The target is a bacterial DUF2442 domain-containing protein: MNPRVKAVKARDDYKLEITFSNGEVGMYDCSPLLNFGVFTELKDKIYFQQARAAHGTVVWPHEQDICPDTSYLDSVKIKKSPNKSLQRTGTKSRASTEFCRSAK

The starting binder is a nanobody, numbered sequentially along its chain: QVKLQESGGGLVQPGESLTLSCAVSVRLSSLVYLGWYRQAPGKQREMVASISTEGDEGYLDSVKGRFTVSRDNTKNTVKLQMNSLKPEDTAIYYCNALPEDDDPFESYWGQGTQVTVSS

A model of the two together, with the target as the first chain:
Amino acid sequence: MNPRVKAVKARDDYKLEITFSNGEVGMYDCSPLLNFGVFTELKDKIYFQQARAAHGTVVWPHEQDICPDTSYLDSVKIKKSPNKSLQRTGTKSRASTEFCRSAK
Amino acid sequence: QVKLQESGGGLVQPGESLTLSCAVSVRLSSLVYLGWYRQAPGKQREMVASISTEGDEGYLDSVKGRFTVSRDNTKNTVKLQMNSLKPEDTAIYYCNALPEDDDPFESYWGQGTQVTVSS
Repeated sequence: MNPRVKAVKARDDYKLEITFSNGEVGMYDCSPLLNFGVFTELKDKIYFQQARAAHGTVVWPHEQDICPDTSYLDSVKIKKSPNKSLQRTGTKSRASTEFCRSAK
Repeated sequence: QVKLQESGGGLVQPGESLTLSCAVSVRLSSLVYLGWYRQAPGKQREMVASISTEGDEGYLDSVKGRFTVSRDNTKNTVKLQMNSLKPEDTAIYYCNALPEDDDPFESYWGQGTQVTVSS
């Protein structure tokens, strides 16, 4: 089972900084989603900033969510600069065309 | 619980202006998001304008330069100034608010106000 979303912070350029339940931190790029269905609302940066961690994934107030597995598999893991480096995860990005059922 | 009530809709001719107001039952500073949405018959609801607690504004591309969102903290209202109205702006307009809250996502909607721009 892939790690679940524990915390999320909206960043510039439609990116999310996600902290996962296993302690990994990843950067998830939402820009490929912006032309699809309910995700078009995310084009408004003020609305995009309302992302929250819930139910093991990233959600927005009007029922947009990202598949928990997609949020982990498609995020680019960030190497921490202090005395700790991100481990070799072996995780590959998947194509952005795969969405969770609830995200449509 | 947050209650929202829109007002200021009506029937106007193309090129005219309207000001919509959204009365909010709590202090505006307790809300992290306020947005104006619209829904025309047979269409999906779309965001028109939004405002953050810091005063940043967002707009639908087709209304940029014509619509302006603003807050009046003393009256606990959010306003939408709509200038140069076009027939395609005809819709029911709703305000939406998200309180600062760690509980499950809850956002609140008003009842809506009709804006009709004659063709």

All structures and binding outcomes here are computed from models of the complex, not measured.

What does V32I+E100F, in the binder's CDR1 and CDR3 loops, do to the starting design?

Prediction: The candidate ranks far lower. Binder Val32 only grazes target Gln50 and Arg52, and binder Glu100 has no consistent partner. The edited nanobody cannot be placed reliably, so contacts do not explain the loss.

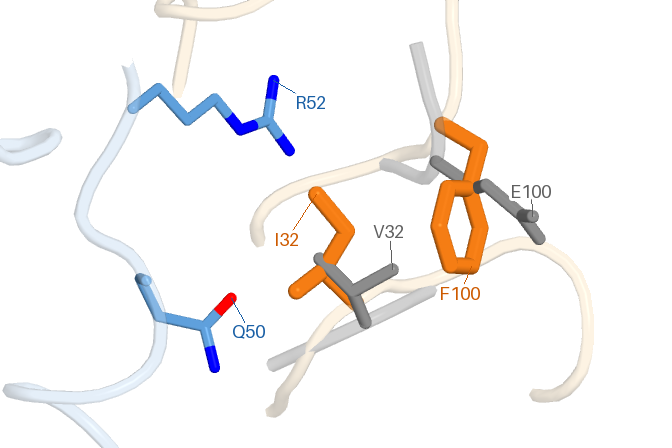
V32I+E100F overlaid on the earlier pose, with old side chains in gray, new ones in orange, and target Gln50 and Arg52 in blue. Dashes in these pictures mark polar contacts in a single prediction; the description keeps to bonds found in a majority of the models.

How does D56Y+S107K, in CDR2 and CDR3, fare?

Prediction: Computed binding goes down sharply. Binder Asp56 originally rests against target Ile46, while binder Ser107 skims target Pro61 and His62. Both replacements are larger and shift the charge, but without a dependable model of the complex, neither can be singled out.

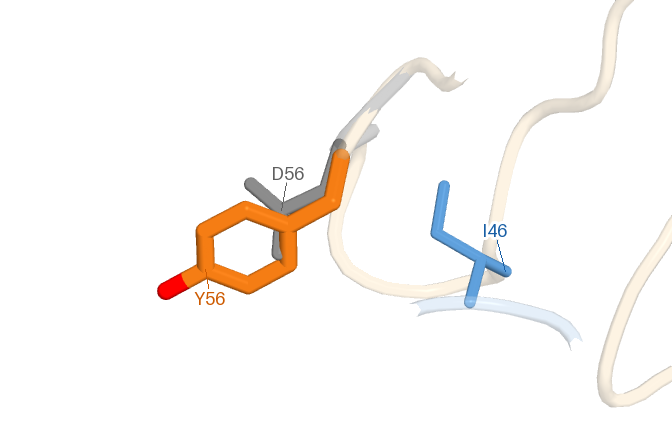
D56Y overlaid on the earlier pose, beside target Ile46.

What about D56E+L98I, in the same two loops?

Prediction: This is expected to be a much stronger binder, and it becomes the parent sequence for further edits. Binder Glu56 keeps both the negative charge and the contact with target Ile46. Binder Ile98 still meets target Pro61 but trades Gln50 for Tyr47, plausibly a better partner for a hydrophobic side chain. Binder Pro104 and Phe105 also gain contacts with target Ala54 and Glu63, respectively. CDR3 may be better seated, though either edit could be responsible.

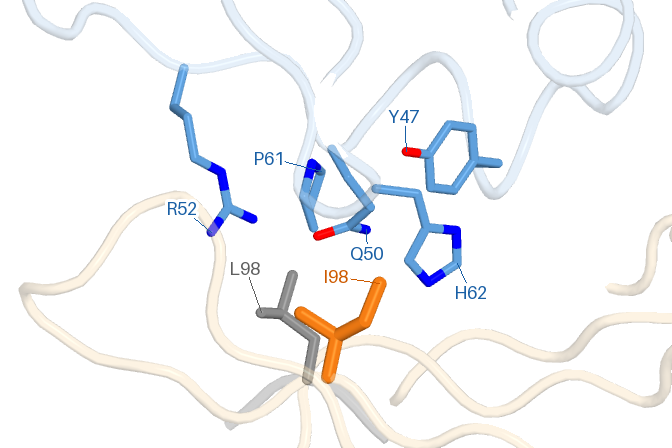
L98I among target Tyr47, Gln50, Arg52, Pro61 and His62.

What happens with S52N+E57T, both in CDR2?

Prediction: The candidate ranks higher and is the new parent sequence. Where binder Ser52 only brushes target Ile46, the longer Asn52 lies against it and hydrogen bonds to target Gln49. Binder position 57 stays peripheral, and binder Glu56 loosens against Ile46. The amide's extra reach is a plausible cause, but removing the charge at 57 may also count.

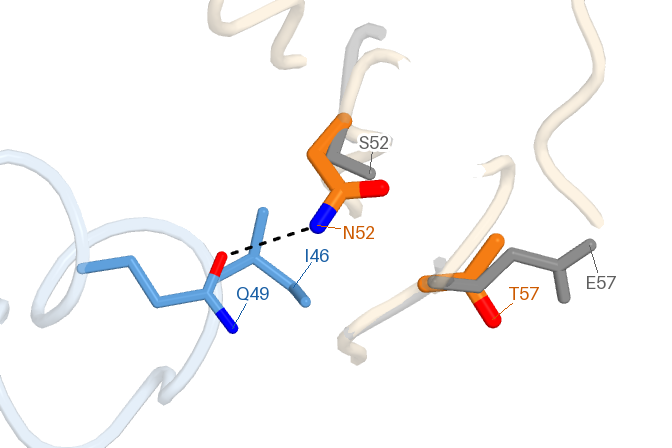
S52N+E57T with target Ile46 and Gln49.

How does CDR3 respond to P104T+F105L?

Prediction: The nanobody is predicted to bind more weakly. Binder Pro104 sits against target Arg52 and Ala54, whereas Thr104 has no lasting contact. Binder Leu105 takes over those partners and keeps target Val59, but gives up the phenyl ring's contacts with His55, Pro61 and Glu63. Leucine seems unable to cover the same surface.

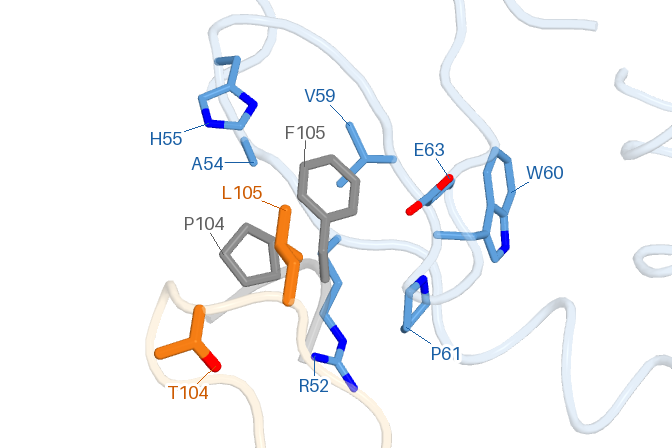
P104T+F105L with target Arg52, Ala54, His55, Val59, Trp60, Pro61 and Glu63.

Where does the CDR2 pair T57I+G58N land?

Prediction: It ranks far below the parent sequence, with no trustworthy binding geometry. Binder Thr57 and Gly58 lightly touch target Ile46, and the glycine also borders target Asp44. Glycine may supply clearance or backbone freedom here.

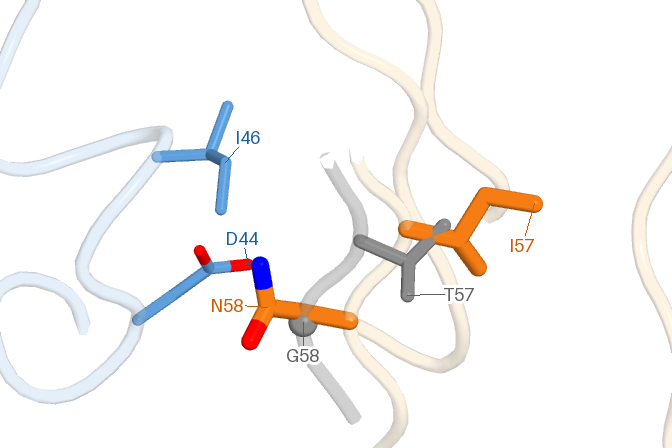
T57I+G58N near target Asp44 and Ile46.

What follows from Y33T+T57K, in CDR1 and CDR2?

Prediction: The pair is computed to be strongly unfavorable. Binder Tyr33 spreads across target Ile46, Tyr47 and Gln50, while Thr33 offers only a hydrogen bond to Gln50. Binder Lys57 remains marginal, and binder Asn52 loses its bond to target Gln49. New CDR3 hydrogen bonds appear, but apparently cannot make up for these losses.

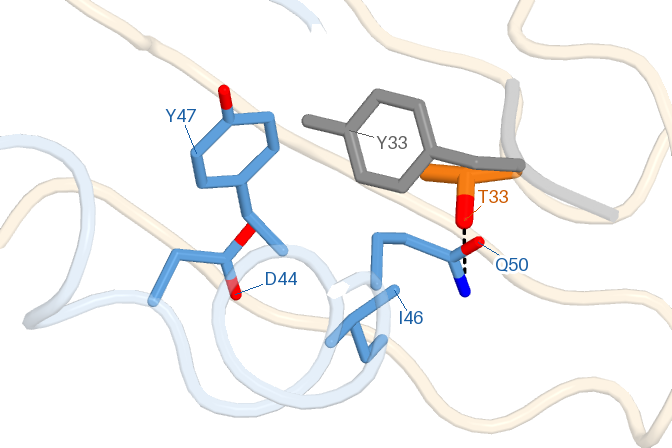
Y33T with target Asp44, Ile46, Tyr47 and Gln50.

And Y33L+S50F, also in CDR1 and CDR2?

Prediction: Computed binding falls steeply, and the complex is left uncertain. The binder loses both the Tyr33 ring and the Ser50 hydroxyl that hydrogen bonds to target Asp44. Either loss could matter.

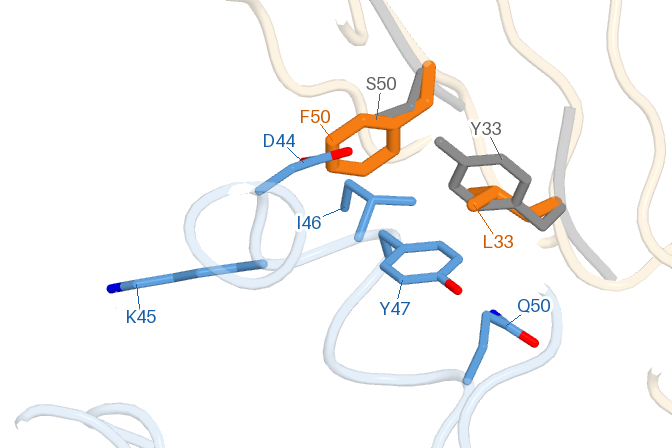
Y33L+S50F overlaid on the earlier pose, with target Asp44, Lys45, Ile46, Tyr47 and Gln50.

What does Y33T+P104G do across CDR1 and CDR3?

Prediction: A much weaker binder is expected. Binder Thr33 keeps target Ile46 but lets go of Tyr47 and Gln50, and binder Gly104 no longer holds target Arg52 and Ala54. The bond from binder Asn52 to target Gln49 disappears too. Replacing both rings with small residues probably strips away too much packing.

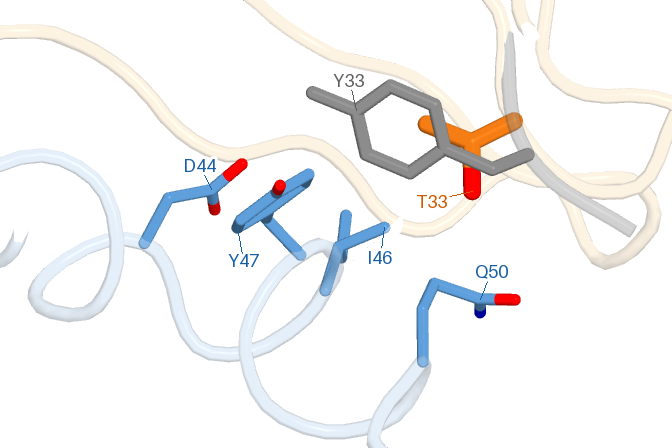
Y33T beside target Asp44, Ile46, Tyr47 and Gln50.

How do the larger aromatics of Y33W+I51F perform in CDR1 and CDR2?

Prediction: The candidate ranks far lower and has no reliable placement. Tryptophan may not fit where binder Tyr33 lies. Binder Ile51, however, hardly reaches target Ile46, so phenylalanine there could instead be disturbing the nanobody's own fold.

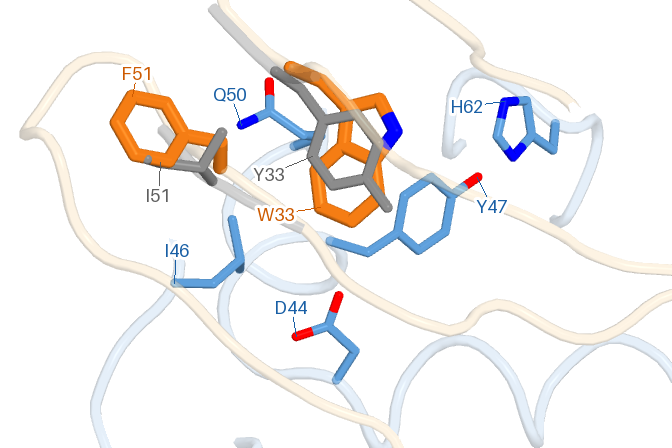
Y33W+I51F overlaid on the earlier pose, with target Asp44, Ile46, Tyr47, Gln50 and His62.

What comes of S50F+E106I, in CDR2 and CDR3?

Prediction: Binding is predicted to be far weaker, with no clear arrangement of the two proteins. Binder Glu106 merely skirts target Pro61, whereas binder Ser50 bonds to target Asp44 and nestles against Ile46. That makes the bulky phenylalanine, which cannot form this bond, the likelier cause.

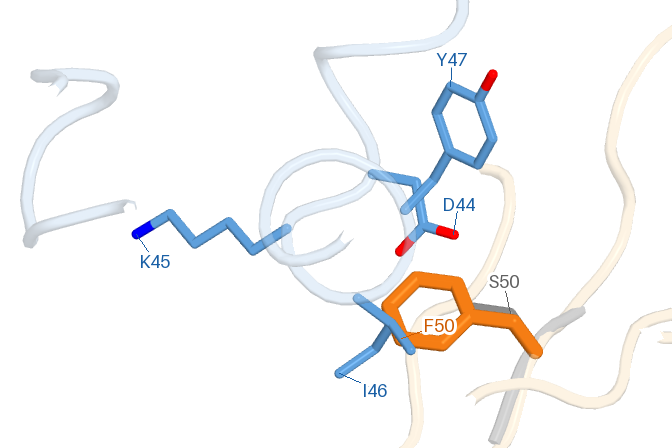
S50F overlaid on the earlier pose, with target Asp44, Lys45, Ile46 and Tyr47.

What is the effect of S30T+D101S, in CDR1 and CDR3?

Prediction: Computed binding goes up, and both edits join the parent sequence. Neither position consistently touches the target, before or after. The backbone of binder Pro104 gains a hydrogen bond to target Arg52, while that of binder Val32 loses one to target Gln50. Loop shape or charge may be involved, but the contacts do not settle it.

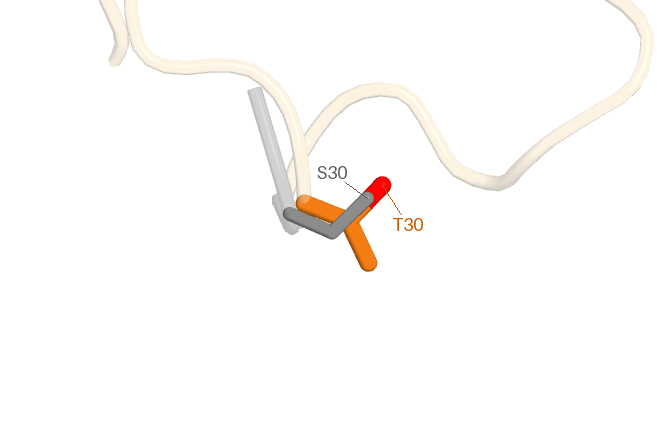
S30T, with no target residue close enough to draw.

How does F105W+S107I play out in CDR3?

Prediction: It ranks lower. Binder Trp105 keeps the phenylalanine's partners and adds a hydrogen bond to the backbone of target Trp60. Binder Ile107 presses against target Pro61 and His62, where serine only brushes His62. The added contacts leave the decline unexplained.

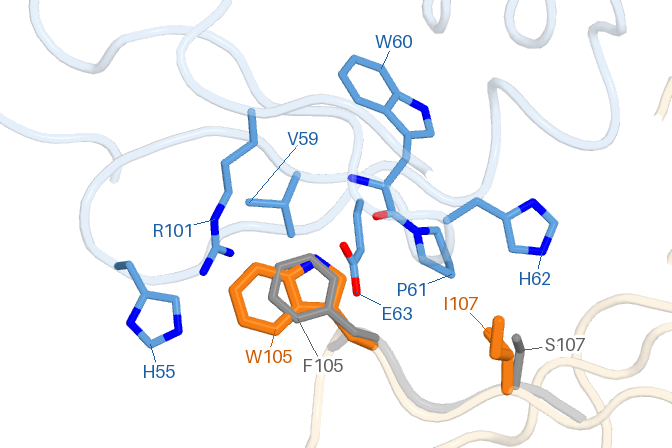
F105W+S107I with target His55, Val59, Trp60, Pro61, His62, Glu63 and Arg101.

What if CDR2 carries E56V+G58M?

Prediction: This is computed to be highly unfavorable. Binder position 56 stays at the fringe, while binder Met58 reaches target Glu41, Lys43 and Asp44, a charged patch ill suited to a greasy side chain. The binder also loses hydrogen bonds to target Gln49 and Arg52, suggesting that it is pushed out of position.

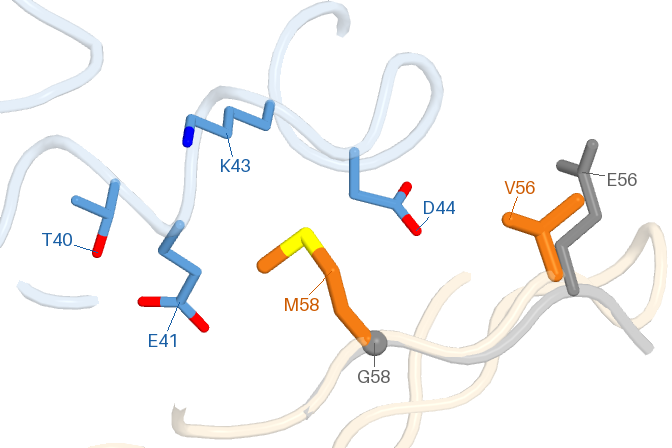
E56V+G58M with target Thr40, Glu41, Lys43 and Asp44, the old binder overlaid on the new pose.

Where does N52Q+P104M, in CDR2 and CDR3, rank?

Prediction: It ranks far lower, and its placement is doubtful. Glutamine may overshoot the spacing that lets binder Asn52 bond to target Gln49. Methionine lacks the rigidity that probably aims the backbone of binder Pro104 at target Arg52.

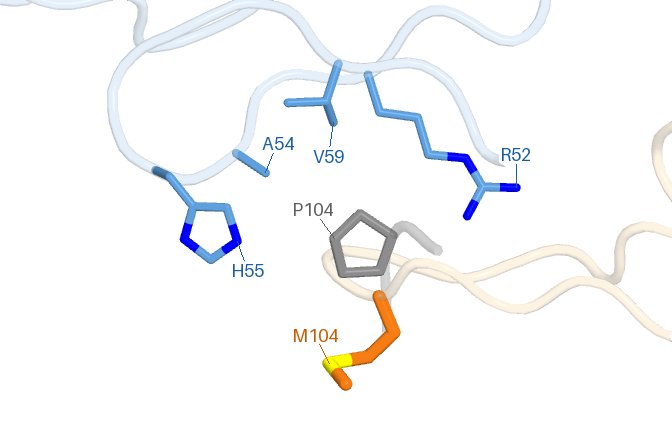
P104M with target Arg52, Ala54, His55 and Val59.

What does Y33R+P104G bring to CDR1 and CDR3?

Prediction: The candidate is expected to bind much more weakly. Binder Arg33 forms a salt bridge with target Asp44 and retains Ile46 and Tyr47, but loses Gln50. Binder Gly104 scarcely reaches target Arg52, and contacts with target Gln49 and His55 go as well. The salt bridge seems insufficient compensation.

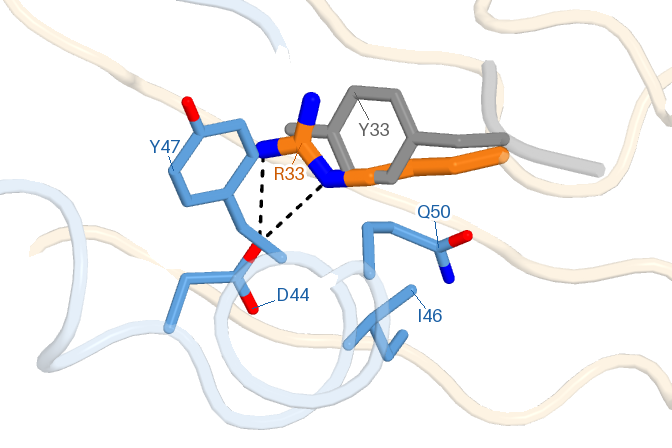
Y33R with target Asp44, Ile46, Tyr47 and Gln50.

How does S29L+F105Y, in CDR1 and CDR3, compare?

Prediction: Computed binding is about unchanged, and the parent sequence stays. Binder position 29 has no stable target contact either way. Binder Tyr105 preserves the ring's contacts and adds a hydrogen bond to target Asp65, perhaps offset by packing lost elsewhere against target Ile46 and Arg52.

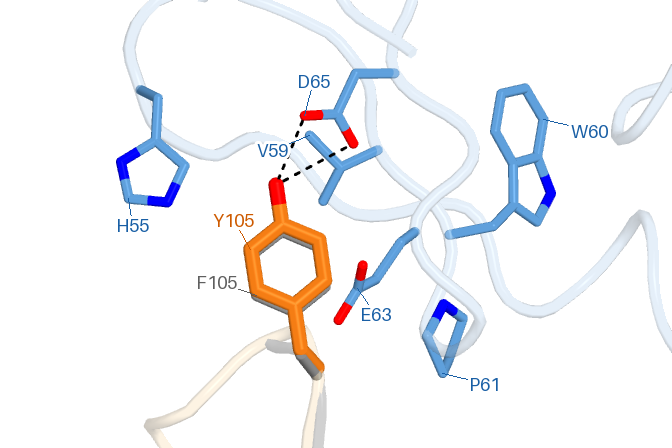
F105Y with target His55, Val59, Trp60, Pro61, Glu63 and Asp65.

What results from E56N+P104D, in CDR2 and CDR3?

Prediction: Computed binding drops a long way. Binder position 56 remains peripheral. Binder Asp104 could in principle pair with target Arg52, yet it loses the proline's contacts and forms no lasting ones. Binder Phe105 shifts from target His55 and Glu63 toward Arg52, suggesting that proline helps position its neighbor.

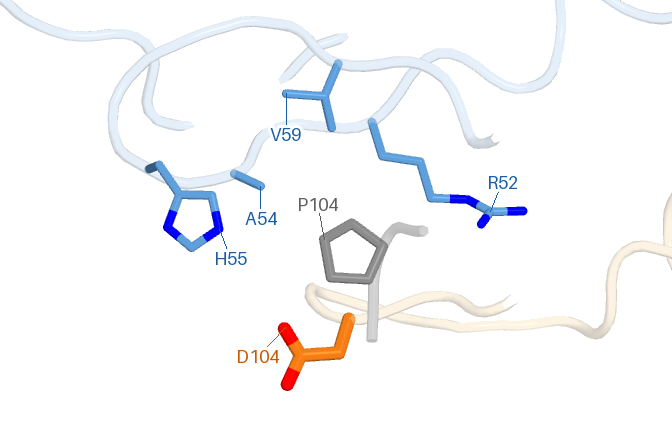
P104D with target Arg52, Ala54, His55 and Val59.

How does CDR2 take S50M+G58P?

Prediction: The candidate ranks far lower, without a credible bound structure. Methionine cannot reproduce the bond from binder Ser50 to target Asp44, and proline restricts the backbone at binder position 58. Both could contribute.

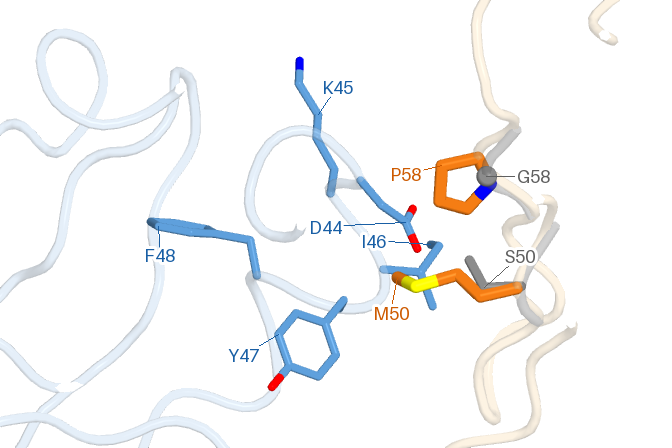
S50M+G58P overlaid on the earlier pose, with target Asp44, Lys45, Ile46, Tyr47 and Phe48.

The best design overall carries S30T+S52N+D56E+E57T+L98I+D101S and is predicted to bind far more tightly than the start, in a confidently modeled complex: QVKLQESGGGLVQPGESLTLSCAVSVRLSTLVYLGWYRQAPGKQREMVASINTEGETGYLDSVKGRFTVSRDNTKNTVKLQMNSLKPEDTAIYYCNAIPESDDPFESYWGQGTQVTVSS

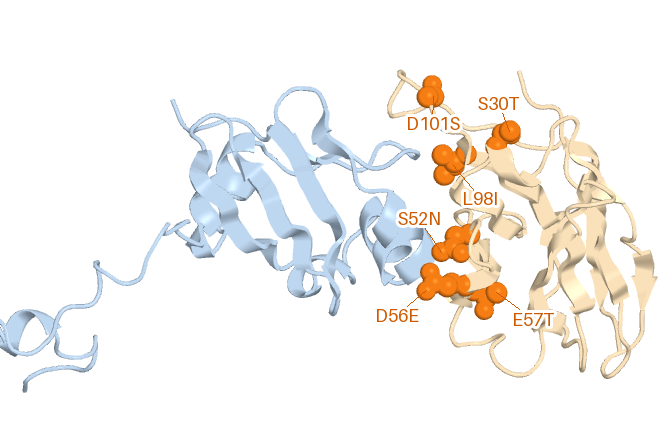
The final complex, with the target in pale blue, the binder in pale orange, and side chains that differ from the start as orange spheres.

So what does this target want? Because the edits come in pairs, preferences at single positions are inferences. Around target Ile46, Tyr47 and Gln50, the predictions favor a binder with aromatic Tyr33 and hydrophobic Ile98, flanked by compact hydrogen bonders: Ser50 for target Asp44 and Asn52 for target Gln49. Across the target's strands and loops from Arg52 to Glu63, they favor the binder's rigid Pro104 followed by Phe105, with tyrosine apparently tolerated at 105. Binder Tyr37, Met47, Asn96 and Trp109 complete the interface at target Glu41, Asp44 and His62, though no candidate tests them.

The predictions disfavor bulk at binder position 50 and every tested replacement of binder Tyr33, Gly58 or Pro104. They tend to favor modest edits that preserve this fit, since an added hydrogen bond or salt bridge does not by itself ensure a higher rank.